Researcher: How does an antibody grip a largely helical surface crowded with charged side chains and offering only a few aromatic rings? The target is cytochrome c oxidase assembly factor 6 homolog from Anolis carolinensis.

Target: MSAPSMKERKVCWEARDEYWKCLDESTEDAFKCEKLRCSFVKACPQQWVKYFDKRRDYLKYKAQLETGEFQPSQTTKTS

Starting Fv: VH: EVQLQESGPSLVKPSQTLSLTCSVTGVSHTSYYWNWIRKFPGNKFEYMGYISYSDLLVYNPSLKSRISFTRDTSKNQFYLKLNSVTTEDTATYYCAISSPPIWGAGTTVTVSS VL: DVVMTQSPVSLPVSLGDQASISCRSSQSLVNSNGNSLLHWFLQKPGQSPKLLIYKASERASGVPDRFSGSGSGTDFTFKISRVEAEDLGVYFCFQNRFLPYTFGGGTKLEIK

Folding the sequences together gives this model.
């Protein structure tokens, strides 16, 4: 029930960032990211996984509208 | 190996709703983009849109709210409905997963009286 | 919408020739990471499209090294160093930088 520790948050954020980096790069082998997905899901609280998935979706969508739109960060740290 | 298979009618009458199903095998989870793309006679492709793994819906504006996507993650299926079809909707319809897409085999739909 | 202009429309070759196909976009396809979101597909007769090159220059898994892509921003080139019979079909460029995603008009690679 308590919030994740600083160390636990850092592990989660690092796993997220590796997964997101893979997604950004990996349409050549869309399924290479499955192991990194597994690591991300294990490292993060389930509610954070749901939040990060929706946030990435939203940011990708906004970037694809970006003729004058905001530029999403690929490696944002969020808590 | 990822495999995608489209299914649905090959002939639809004008003004009816076209309904297609895409079935996906060879994936271990549902965290992908699910695309519909069609190819008209004459080798012209049109990207129809996607439903994302977080259920974000993106439609090509050219289809003007005639189109809807849904999915059923328990079946690894996603669905296209295109309302009020005309002969101009005659095309081969492809489902695809990922971005850029990995394509299914396609299903040809003819709209004719 | 981003307009994708592909040339030539038809490219007759002899087996073993080099082939070169051009694709130009009406807007820069470079994203915030510096990648050009321009991809090349081949559709052989009776088959679904298959990805050959992604992000302008990266070969997809299992794609022979005789296929290559180059370019950045708005001007892109796809090359086959030595055409084989299995390479015949219609080649398409495709951009997924901007919604709605758009395709080039295709280049039919065919025997002279």
């Amino acid at each position: 029930m308590s919030a994740p520790s600083m160390k636990e948050r850092k592990v989660c954020w690092e796993a997220r960032d590796e997964y997101w980096k893979c997604l950004d790069e990996s349409t050549e082998d869309a399924f290479k990211c499955e192991k990194l997905r597994c690591s991300f899901v294990k490292a993060c609280p389930q509610q954070w996984v749901k939040y990060f998935d929706k946030r990435r979706d939203y940011l990708k969508y906004k970037a694809q509208l970006e003729t004058g739109e905001f530029q999403p960060s690929q490696t944002t740290k969020t808590s | 190996e990822v495999q995608l298979q489209e299914s649905g009618p090959s002939l639809v009458k004008p003004s009816q709703t076209l309904s297609l199903t895409c079935s996906v095998t060879g994936v271990s989870h549902t965290s992908y983009y699910w695309n519909w793309i069609r190819k008209f006679p004459g080798n012209k492709f049109e990207y129809m849109g996607y439903i994302s793994y977080s259920d974000l819906l993106v439609y090509n504006p050219s289809l003007k709210s005639r189109i809807s996507f849904t999915r059923d993650t328990s079946k690894n299926q996603f669905y296209l409905k295109l309302n009020s079809v005309t002969t101009e909707d005659t095309a081969t319809y492809y489902c695809a997963i990922s971005s850029p897409p990995i394509w299914g085999a396609g299903t040809t739909v003819t709209v004719s009286s | 919408d981003v307009v994708m202009t592909q040339s030539p429309v038809s490219l007759p070759v002899s087996l073993g020739d080099q082939a070169s196909i051009s694709c130009r976009s009406s807007q820069s396809l470079v994203n915030s990471n510096g990648n050009s979101l321009l991809h090349w597909f081949l559709q052989k007769p009776g088959q679904s499209p298959k990805l050959l090159i992604y992000k302008a220059s990266e070969r997809a898994s299992g794609v022979p090294d005789r296929f290559s892509g180059s370019g950045s921003g708005t001007d892109f080139t796809f090359k086959i160093s030595r055409v084989e019979a299995e390479d015949l079909g219609v080649y398409f460029c495709f951009q997924n930088r901007f919604l709605p995603y758009t395709f080039g008009g295709g280049t039919k690679l065919e025997i002279k």

Modeller: Every structure and outcome here is computed, with no laboratory measurement behind it. Binder residues carry HC or LC for heavy or light chain, and unlabelled residues are the target's. Numbering is sequential along each chain.

Researcher: LC Lys55 grazes Asp24 and Glu25, while LC Leu99 rests against Tyr61 and Gln64, sharing a backbone hydrogen bond with the latter. With LC Lys55→Asn/LC Leu99→Asn, would binding stay the same?

Modeller: No, it is predicted to decrease. No reliable pose emerges. Lost leucine packing may contribute, but neither substitution is isolated.

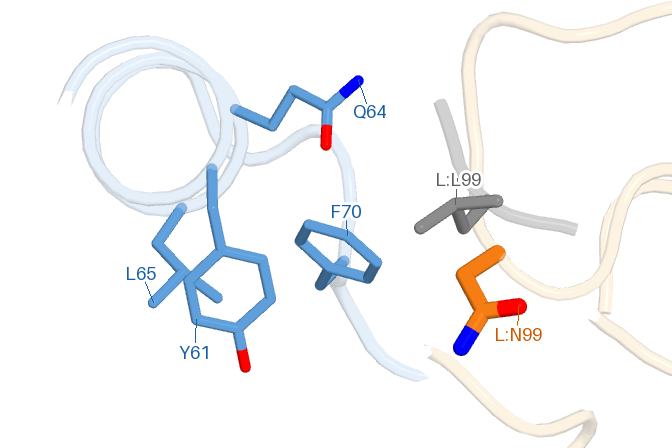
LC Leu99→Asn near Tyr61 and Gln64, with the old side chain gray, the new orange and target residues blue. Throughout, dashed lines are the polar contacts of just the one model drawn; some don't hold up in repeat predictions, and the text doesn't count them.

Researcher: HC Ser98 brushes Ala30, and LC Tyr54 brushes Glu25 and Thr27. Does HC Ser98→Leu/LC Tyr54→Arg make a weaker binder?

Modeller: Yes, weaker as modelled. The pose is uncertain, so contacts cannot say why.

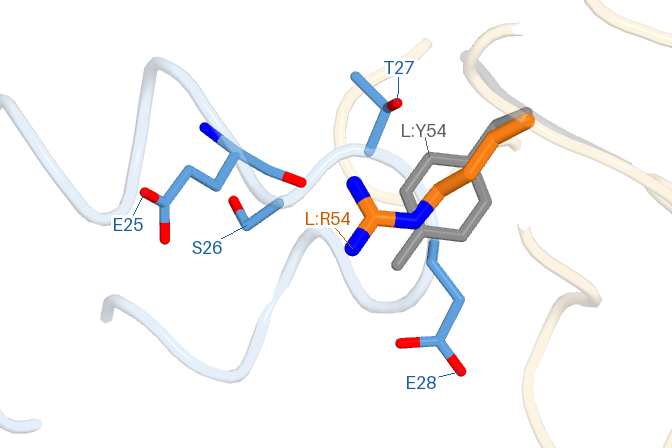
LC Tyr54→Arg near target Glu25 and Thr27, overlaid on the parent's pose.

Researcher: LC Ser61 has no steady contact. What is your estimate for LC Ser61→Asp/LC Leu99→Asp, which also replaces the leucine against Tyr61?

Modeller: It weakens predicted binding and leaves no dependable pose. Both variants with a polar LC residue 99 fare worse, suggesting a hydrophobic preference there.

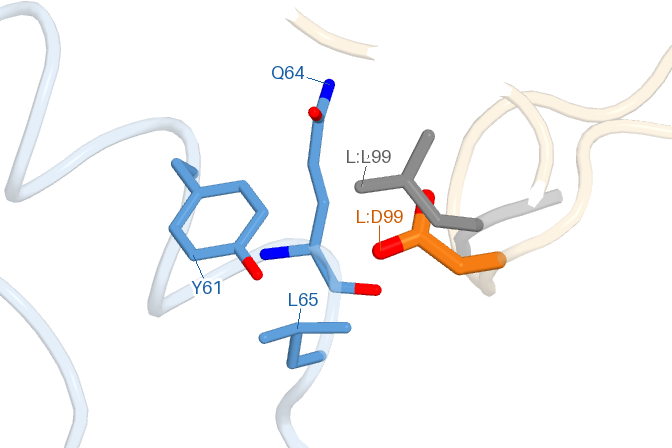
LC Leu99→Asp near target Tyr61 and Gln64, overlaid on the parent's pose.

Researcher: If LC Tyr54→Asn, beside Glu25 and Thr27, were the only difference, would binding hold steady?

Modeller: No, it is predicted to increase, so this becomes the parent for subsequent variants. The asparagine only grazes Thr27, and HC His29 loses its packing against Arg37. These contacts do not explain the gain.

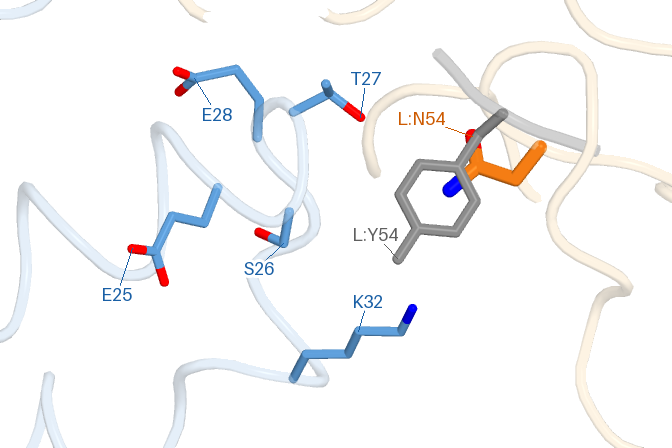
LC Tyr54→Asn near target Glu25 and Thr27.

Researcher: HC Leu56 lies against Asp57 and Tyr61, and LC Asn33 skims Asp24. Does HC Leu56→Val/LC Asn33→Leu weaken binding?

Modeller: Yes, greatly, in the prediction, and no clear pose remains. Valine may be too short to cover Tyr61, though the LC substitution could also be responsible.

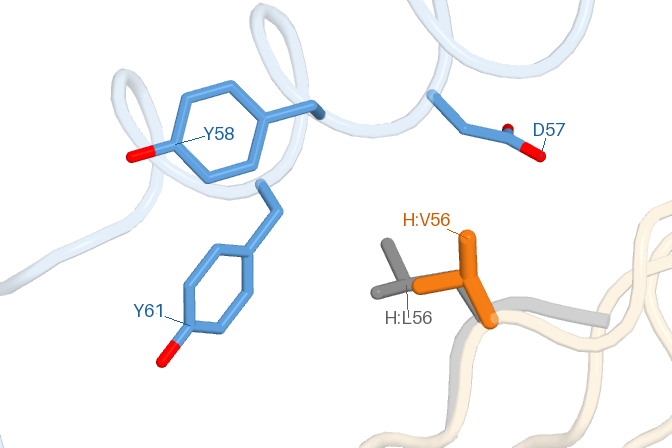
HC Leu56→Val near target Asp57 and Tyr61, overlaid on the parent's pose.

Researcher: LC Asn35 lightly touches Thr27, and LC Phe98 leans on Glu66. How does changing both with that same leucine fare, as HC Leu56→Tyr/LC Asn35→Glu/LC Phe98→His?

Modeller: Expected binding weakens sharply, with no trustworthy pose. Two packing residues change and a negative charge arrives near an acidic stretch, and any of these might hurt.

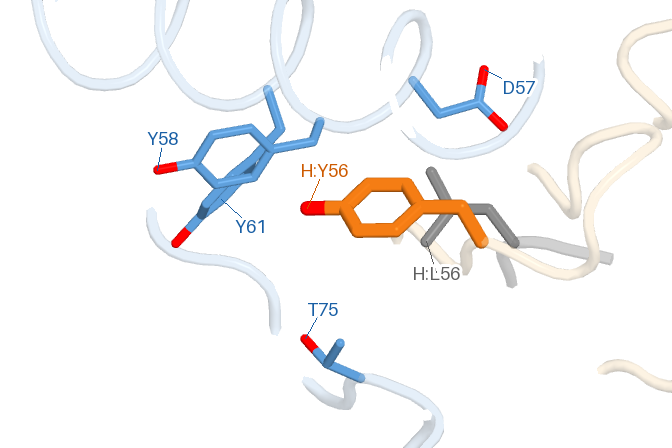
HC Leu56→Tyr near target Asp57, Tyr58 and Tyr61.

Researcher: HC Ser31 grazes Ala30 and Arg37, as LC Asn33 does Asp24. Would binding stay the same with HC Ser31→Thr/LC Asn33→Asp?

Modeller: Yes, roughly, as computed, so the parent stays. Threonine keeps the light contacts and aspartate makes no steady one. The pose shifts, and LC Arg97 gains a hydrogen bond to the Ala63 backbone.

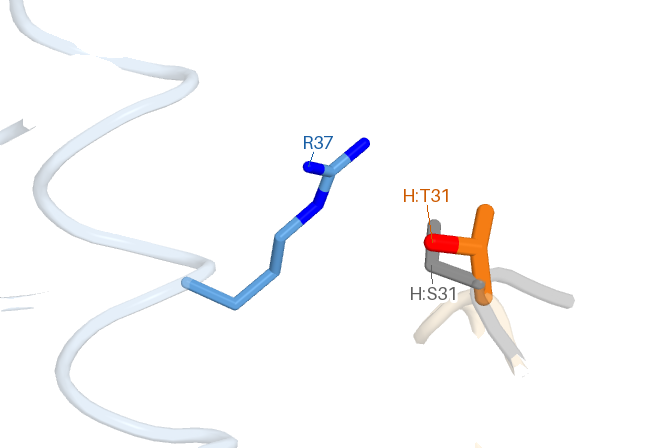
HC Ser31→Thr near target Arg37.

Researcher: HC Tyr33 hydrogen-bonds to Asp57. Does HC Tyr33→Phe give a weaker binder?

Modeller: Yes, far weaker by prediction, with no settled pose. Only the hydroxyl is removed, so its bond to the carboxylate probably anchors the interface.

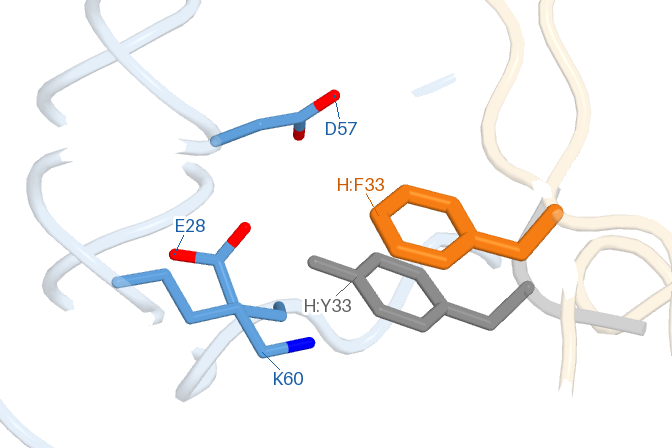
HC Tyr33→Phe near target Asp57 and Lys60.

Researcher: HC Ser98 sits against Phe31 in this parent. Does HC Ser98→Asn strengthen, weaken or preserve binding?

Modeller: It roughly preserves it, by this estimate, and is not kept. Contact with Phe31 loosens while LC Asn33 gains a hydrogen bond to the Asp24 backbone, perhaps an even trade.

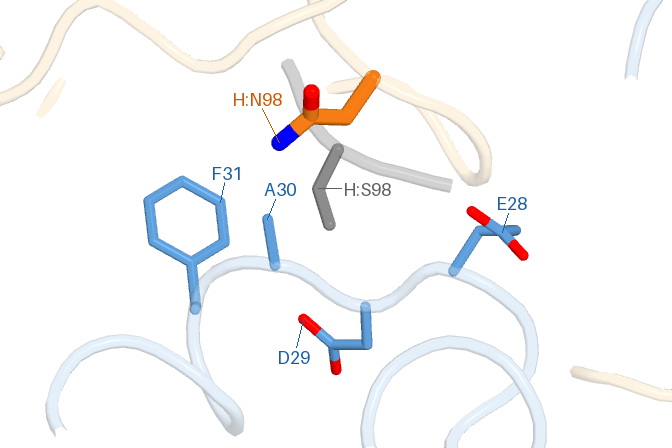
HC Ser98→Asn near target Ala30 and Phe31.

Researcher: HC Tyr50 brushes Tyr61 and Gln64, the backbone of LC Asn96 bonds to Gln64, and LC Phe98 meets Glu66. Would HC Tyr50→Arg/LC Asn96→Asp/LC Phe98→Tyr leave binding unchanged?

Modeller: No, modelled binding increases, making this the parent. HC Arg50 hydrogen-bonds to Gln64 despite the like charge of nearby Lys60. LC Asp96 keeps the backbone bond, and LC Tyr98 spreads across Gln64, Leu65 and Glu66. Other contacts come and go, including the loss of HC Tyr32's bond to Glu34. The fuller grip around Gln64 plausibly helps, but no single substitution earns the credit.

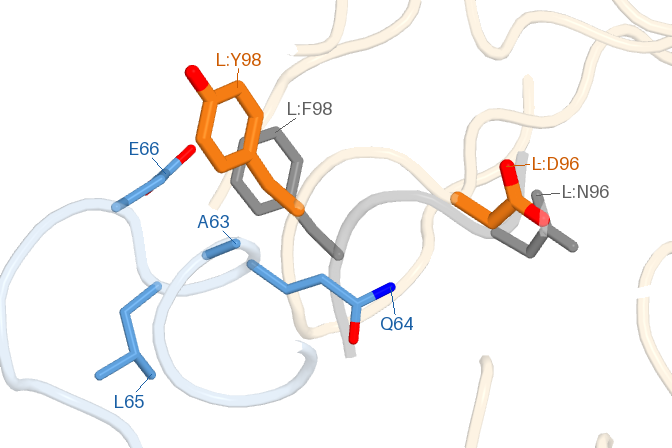
LC Phe98→Tyr/LC Asn96→Asp near target Gln64, Leu65 and Glu66.

Researcher: HC Tyr33 and HC Ser54 both hydrogen-bond to Asp57, while HC Ile51 has no stable contact. Is HC Tyr33→Phe/HC Ile51→Met/HC Ser54→Asp weaker?

Modeller: Yes, much weaker as predicted, and the pose is unresolved. Losing the tyrosine hydroxyl may suffice, and a carboxylate beside Asp57 could add repulsion.

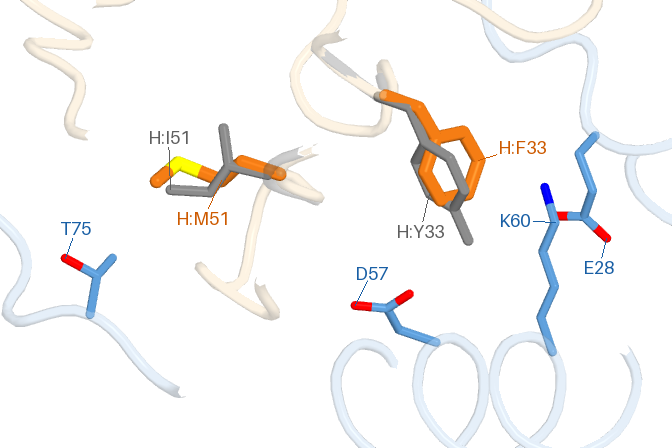
HC Tyr33→Phe/HC Ile51→Met with target Asp57 and Lys60, overlaid on the parent's pose.

Researcher: HC Asp55 skims Gln74, and LC Tyr101 hydrogen-bonds to Gln64. What do you expect from HC Asp55→Ser/LC Tyr101→Arg?

Modeller: Weaker binding, by this estimate. Serine makes no lasting contact, arginine only grazes Gln64, and HC Tyr33 comes off Lys60. The lost Gln64 bond is a plausible cause.

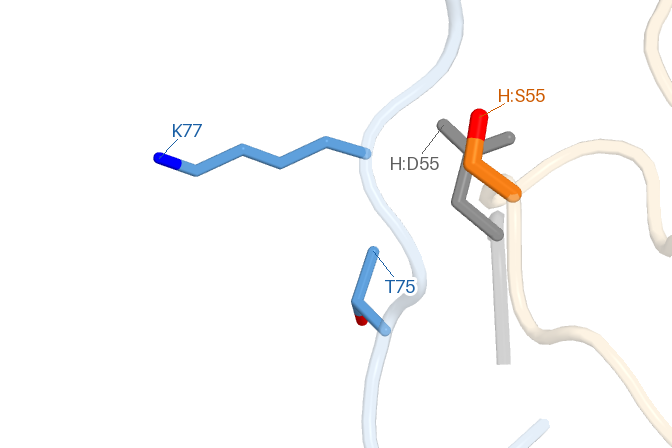
HC Asp55→Ser with target Thr75 and Lys77.

Researcher: HC Leu56 covers Asp57 and Tyr61, and LC Tyr98 spans Gln64 to Glu66. Would binding be unchanged with HC Leu56→Tyr/LC Tyr98→Lys?

Modeller: No, it is predicted to fall steeply. HC Tyr56 keeps the leucine's partners, but LC Lys98 merely brushes Ala63, Gln64 and Glu66. That suggests lost ring packing, although HC Tyr56 may carry its own cost.

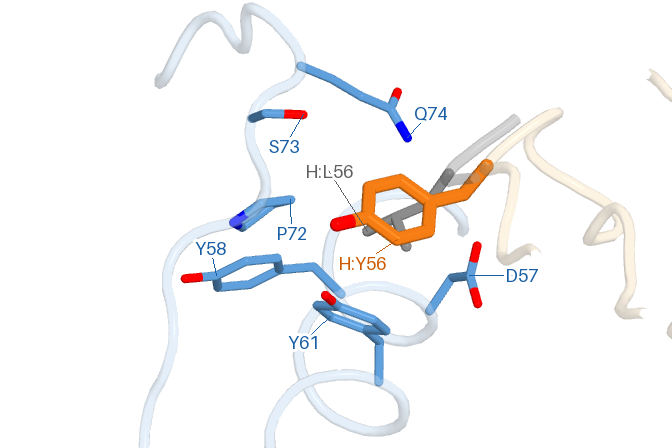
HC Leu56→Tyr near target Asp57, Tyr58 and Tyr61.

Researcher: HC Tyr32 presses on Phe31, LC Leu99 presses on Tyr61 and Gln64, and LC Pro100 has no steady partner. Does HC Tyr32→Ser/LC Leu99→Gly/LC Pro100→Leu weaken the binder?

Modeller: Yes, severely, as modelled. Serine just reaches Ala30, glycine retains only the backbone bond to Gln64, and the new leucine finds no partner. HC Ser31 also loses a bond to Arg37. Reduced packing on both aromatic patches probably matters, and the LC loop may become floppier.

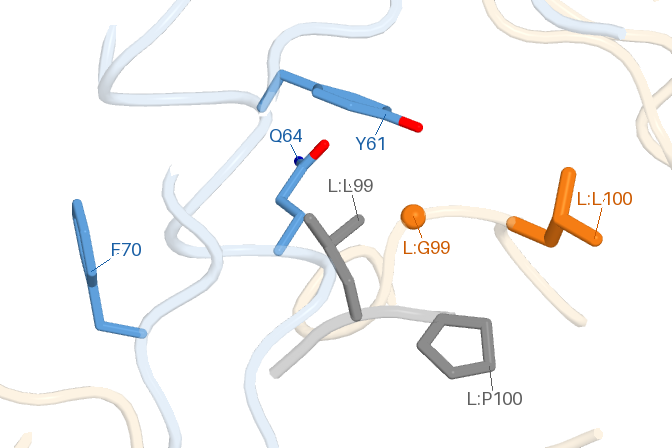
LC Leu99→Gly/LC Pro100→Leu near target Tyr61 and Gln64.

Researcher: HC Tyr33 holds Asp57 and Lys60, and LC Lys55 now rests on Thr27. What is your estimate for HC Tyr33→Ala/LC Lys55→Asn?

Modeller: Predicted binding weakens. Asparagine adds a hydrogen bond to Thr27, but alanine loses both of the tyrosine's contacts, which likely outweighs it. The contacts do not explain why this costs less than phenylalanine there.

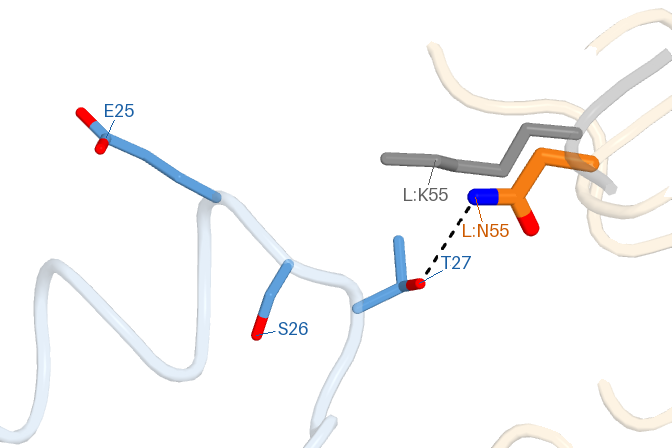
LC Lys55→Asn near target Glu25 and Thr27.

Researcher: HC Tyr53 lies against Asp53 and Asp57, and HC Leu56 against Asp57 and Tyr61. Would HC Tyr53→Val/HC Leu56→Phe keep binding the same?

Modeller: Yes, about the same as computed, so the parent stands. Phenylalanine adds packing against Tyr58, while valine only skims Asp53. The effects may cancel.

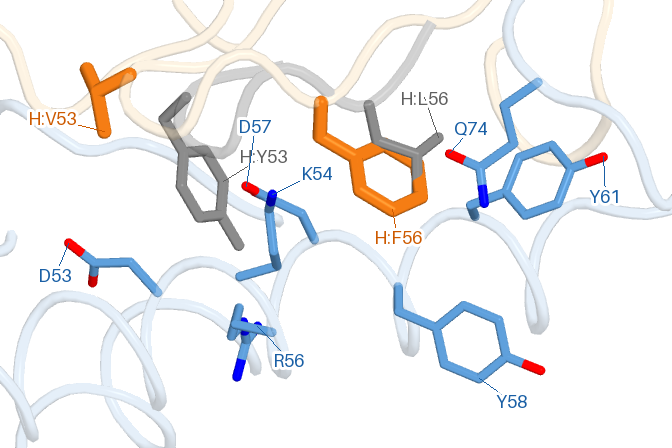
HC Leu56→Phe/HC Tyr53→Val near target Asp53, Asp57, Tyr58 and Tyr61.

Researcher: HC Tyr33 bonds to Asp57, HC Arg50 bonds to Gln64, and HC Leu57 grazes Ser73. Is HC Tyr33→Gly/HC Arg50→Met/HC Leu57→Val a weaker binder?

Modeller: Yes, far weaker in the prediction, with no credible pose. Removing two hydrogen-bonding side chains together is a likely reason.

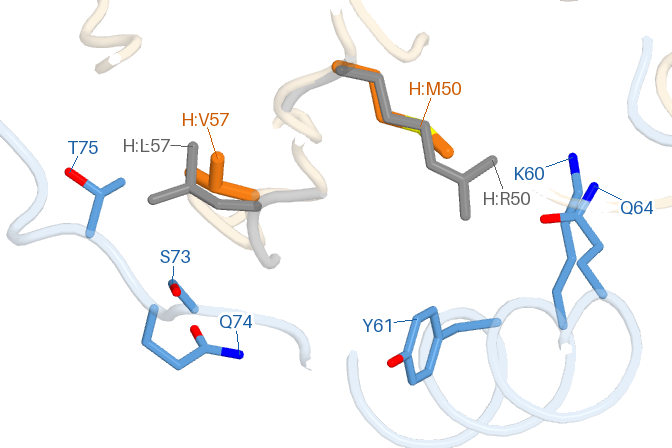
HC Leu57→Val/HC Arg50→Met with target Lys60, Gln64 and Ser73, overlaid on the parent's pose.

Researcher: Returning to the pair lying along Asp53, Asp57 and Tyr61, does HC Tyr53→Arg/HC Leu56→Phe strengthen, weaken or preserve binding?

Modeller: It strengthens it, by this estimate, and is kept. HC Phe56 covers Asp57, Tyr58 and Tyr61, HC Tyr33 adds packing against Asp57, and HC His29 bonds to the Ala30 backbone, while LC Tyr98 loses its packing against Gln64. Only HC Arg53 distinguishes this from the valine variant, so arginine appears to make the difference. Its proximity to like-charged Arg37 does not explain that, though attraction to the nearby aspartates might.

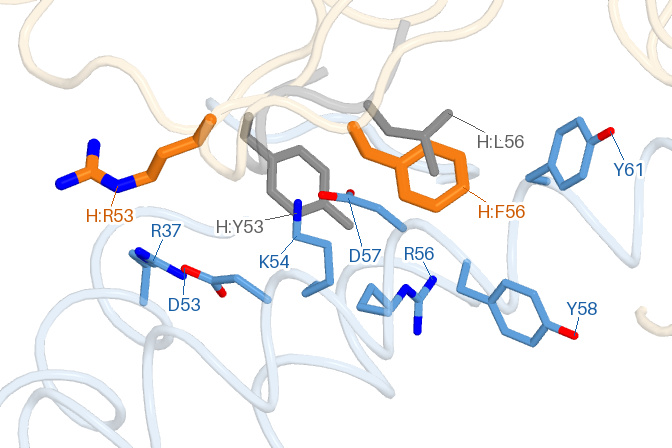
HC Leu56→Phe/HC Tyr53→Arg near target Arg37, Asp53, Asp57, Tyr58 and Tyr61.

Researcher: Which design is best overall?

Modeller: That last variant, which carries HC Tyr50→Arg/HC Tyr53→Arg/HC Leu56→Phe and LC Tyr54→Asn/LC Asn96→Asp/LC Phe98→Tyr. It is predicted to be far better than the start, with moderate confidence in its interface.

Final Fv: VH: EVQLQESGPSLVKPSQTLSLTCSVTGVSHTSYYWNWIRKFPGNKFEYMGRISRSDFLVYNPSLKSRISFTRDTSKNQFYLKLNSVTTEDTATYYCAISSPPIWGAGTTVTVSS VL: DVVMTQSPVSLPVSLGDQASISCRSSQSLVNSNGNSLLHWFLQKPGQSPKLLINKASERASGVPDRFSGSGSGTDFTFKISRVEAEDLGVYFCFQDRYLPYTFGGGTKLEIK

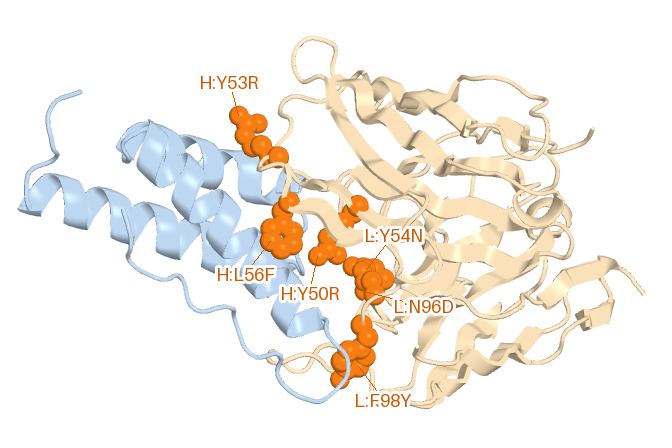
The final complex, with the target pale blue, the binder pale orange and side chains that differ from the start as orange spheres.

Researcher: What does this target want from a binder?

Modeller: The predictions favor hydroxyl donors around Asp57, from HC Ser52, HC Ser54 and, most clearly, HC Tyr33. They favor nonpolar cover for the aromatic patches, with HC Val27, HC Tyr32, HC Ile97 and HC Ile102 on Phe31, and HC Phe56, HC Val58 and LC Leu99 on Tyr61. Gln64 takes hydrogen bonds from HC Arg50, LC Tyr101 and the LC backbone, and a ring at LC position 98 suits Leu65 and Glu66. Asparagine is preferred to tyrosine at LC position 54, and arginine to valine at HC position 53.

They disfavor removing the HC Tyr33 hydroxyl. Less certainly, since those substitutions come in combination, they disfavor polar residues or glycine at LC position 99, valine or tyrosine at HC position 56, lysine at LC position 98, arginine at LC position 101, and an acid facing Asp57.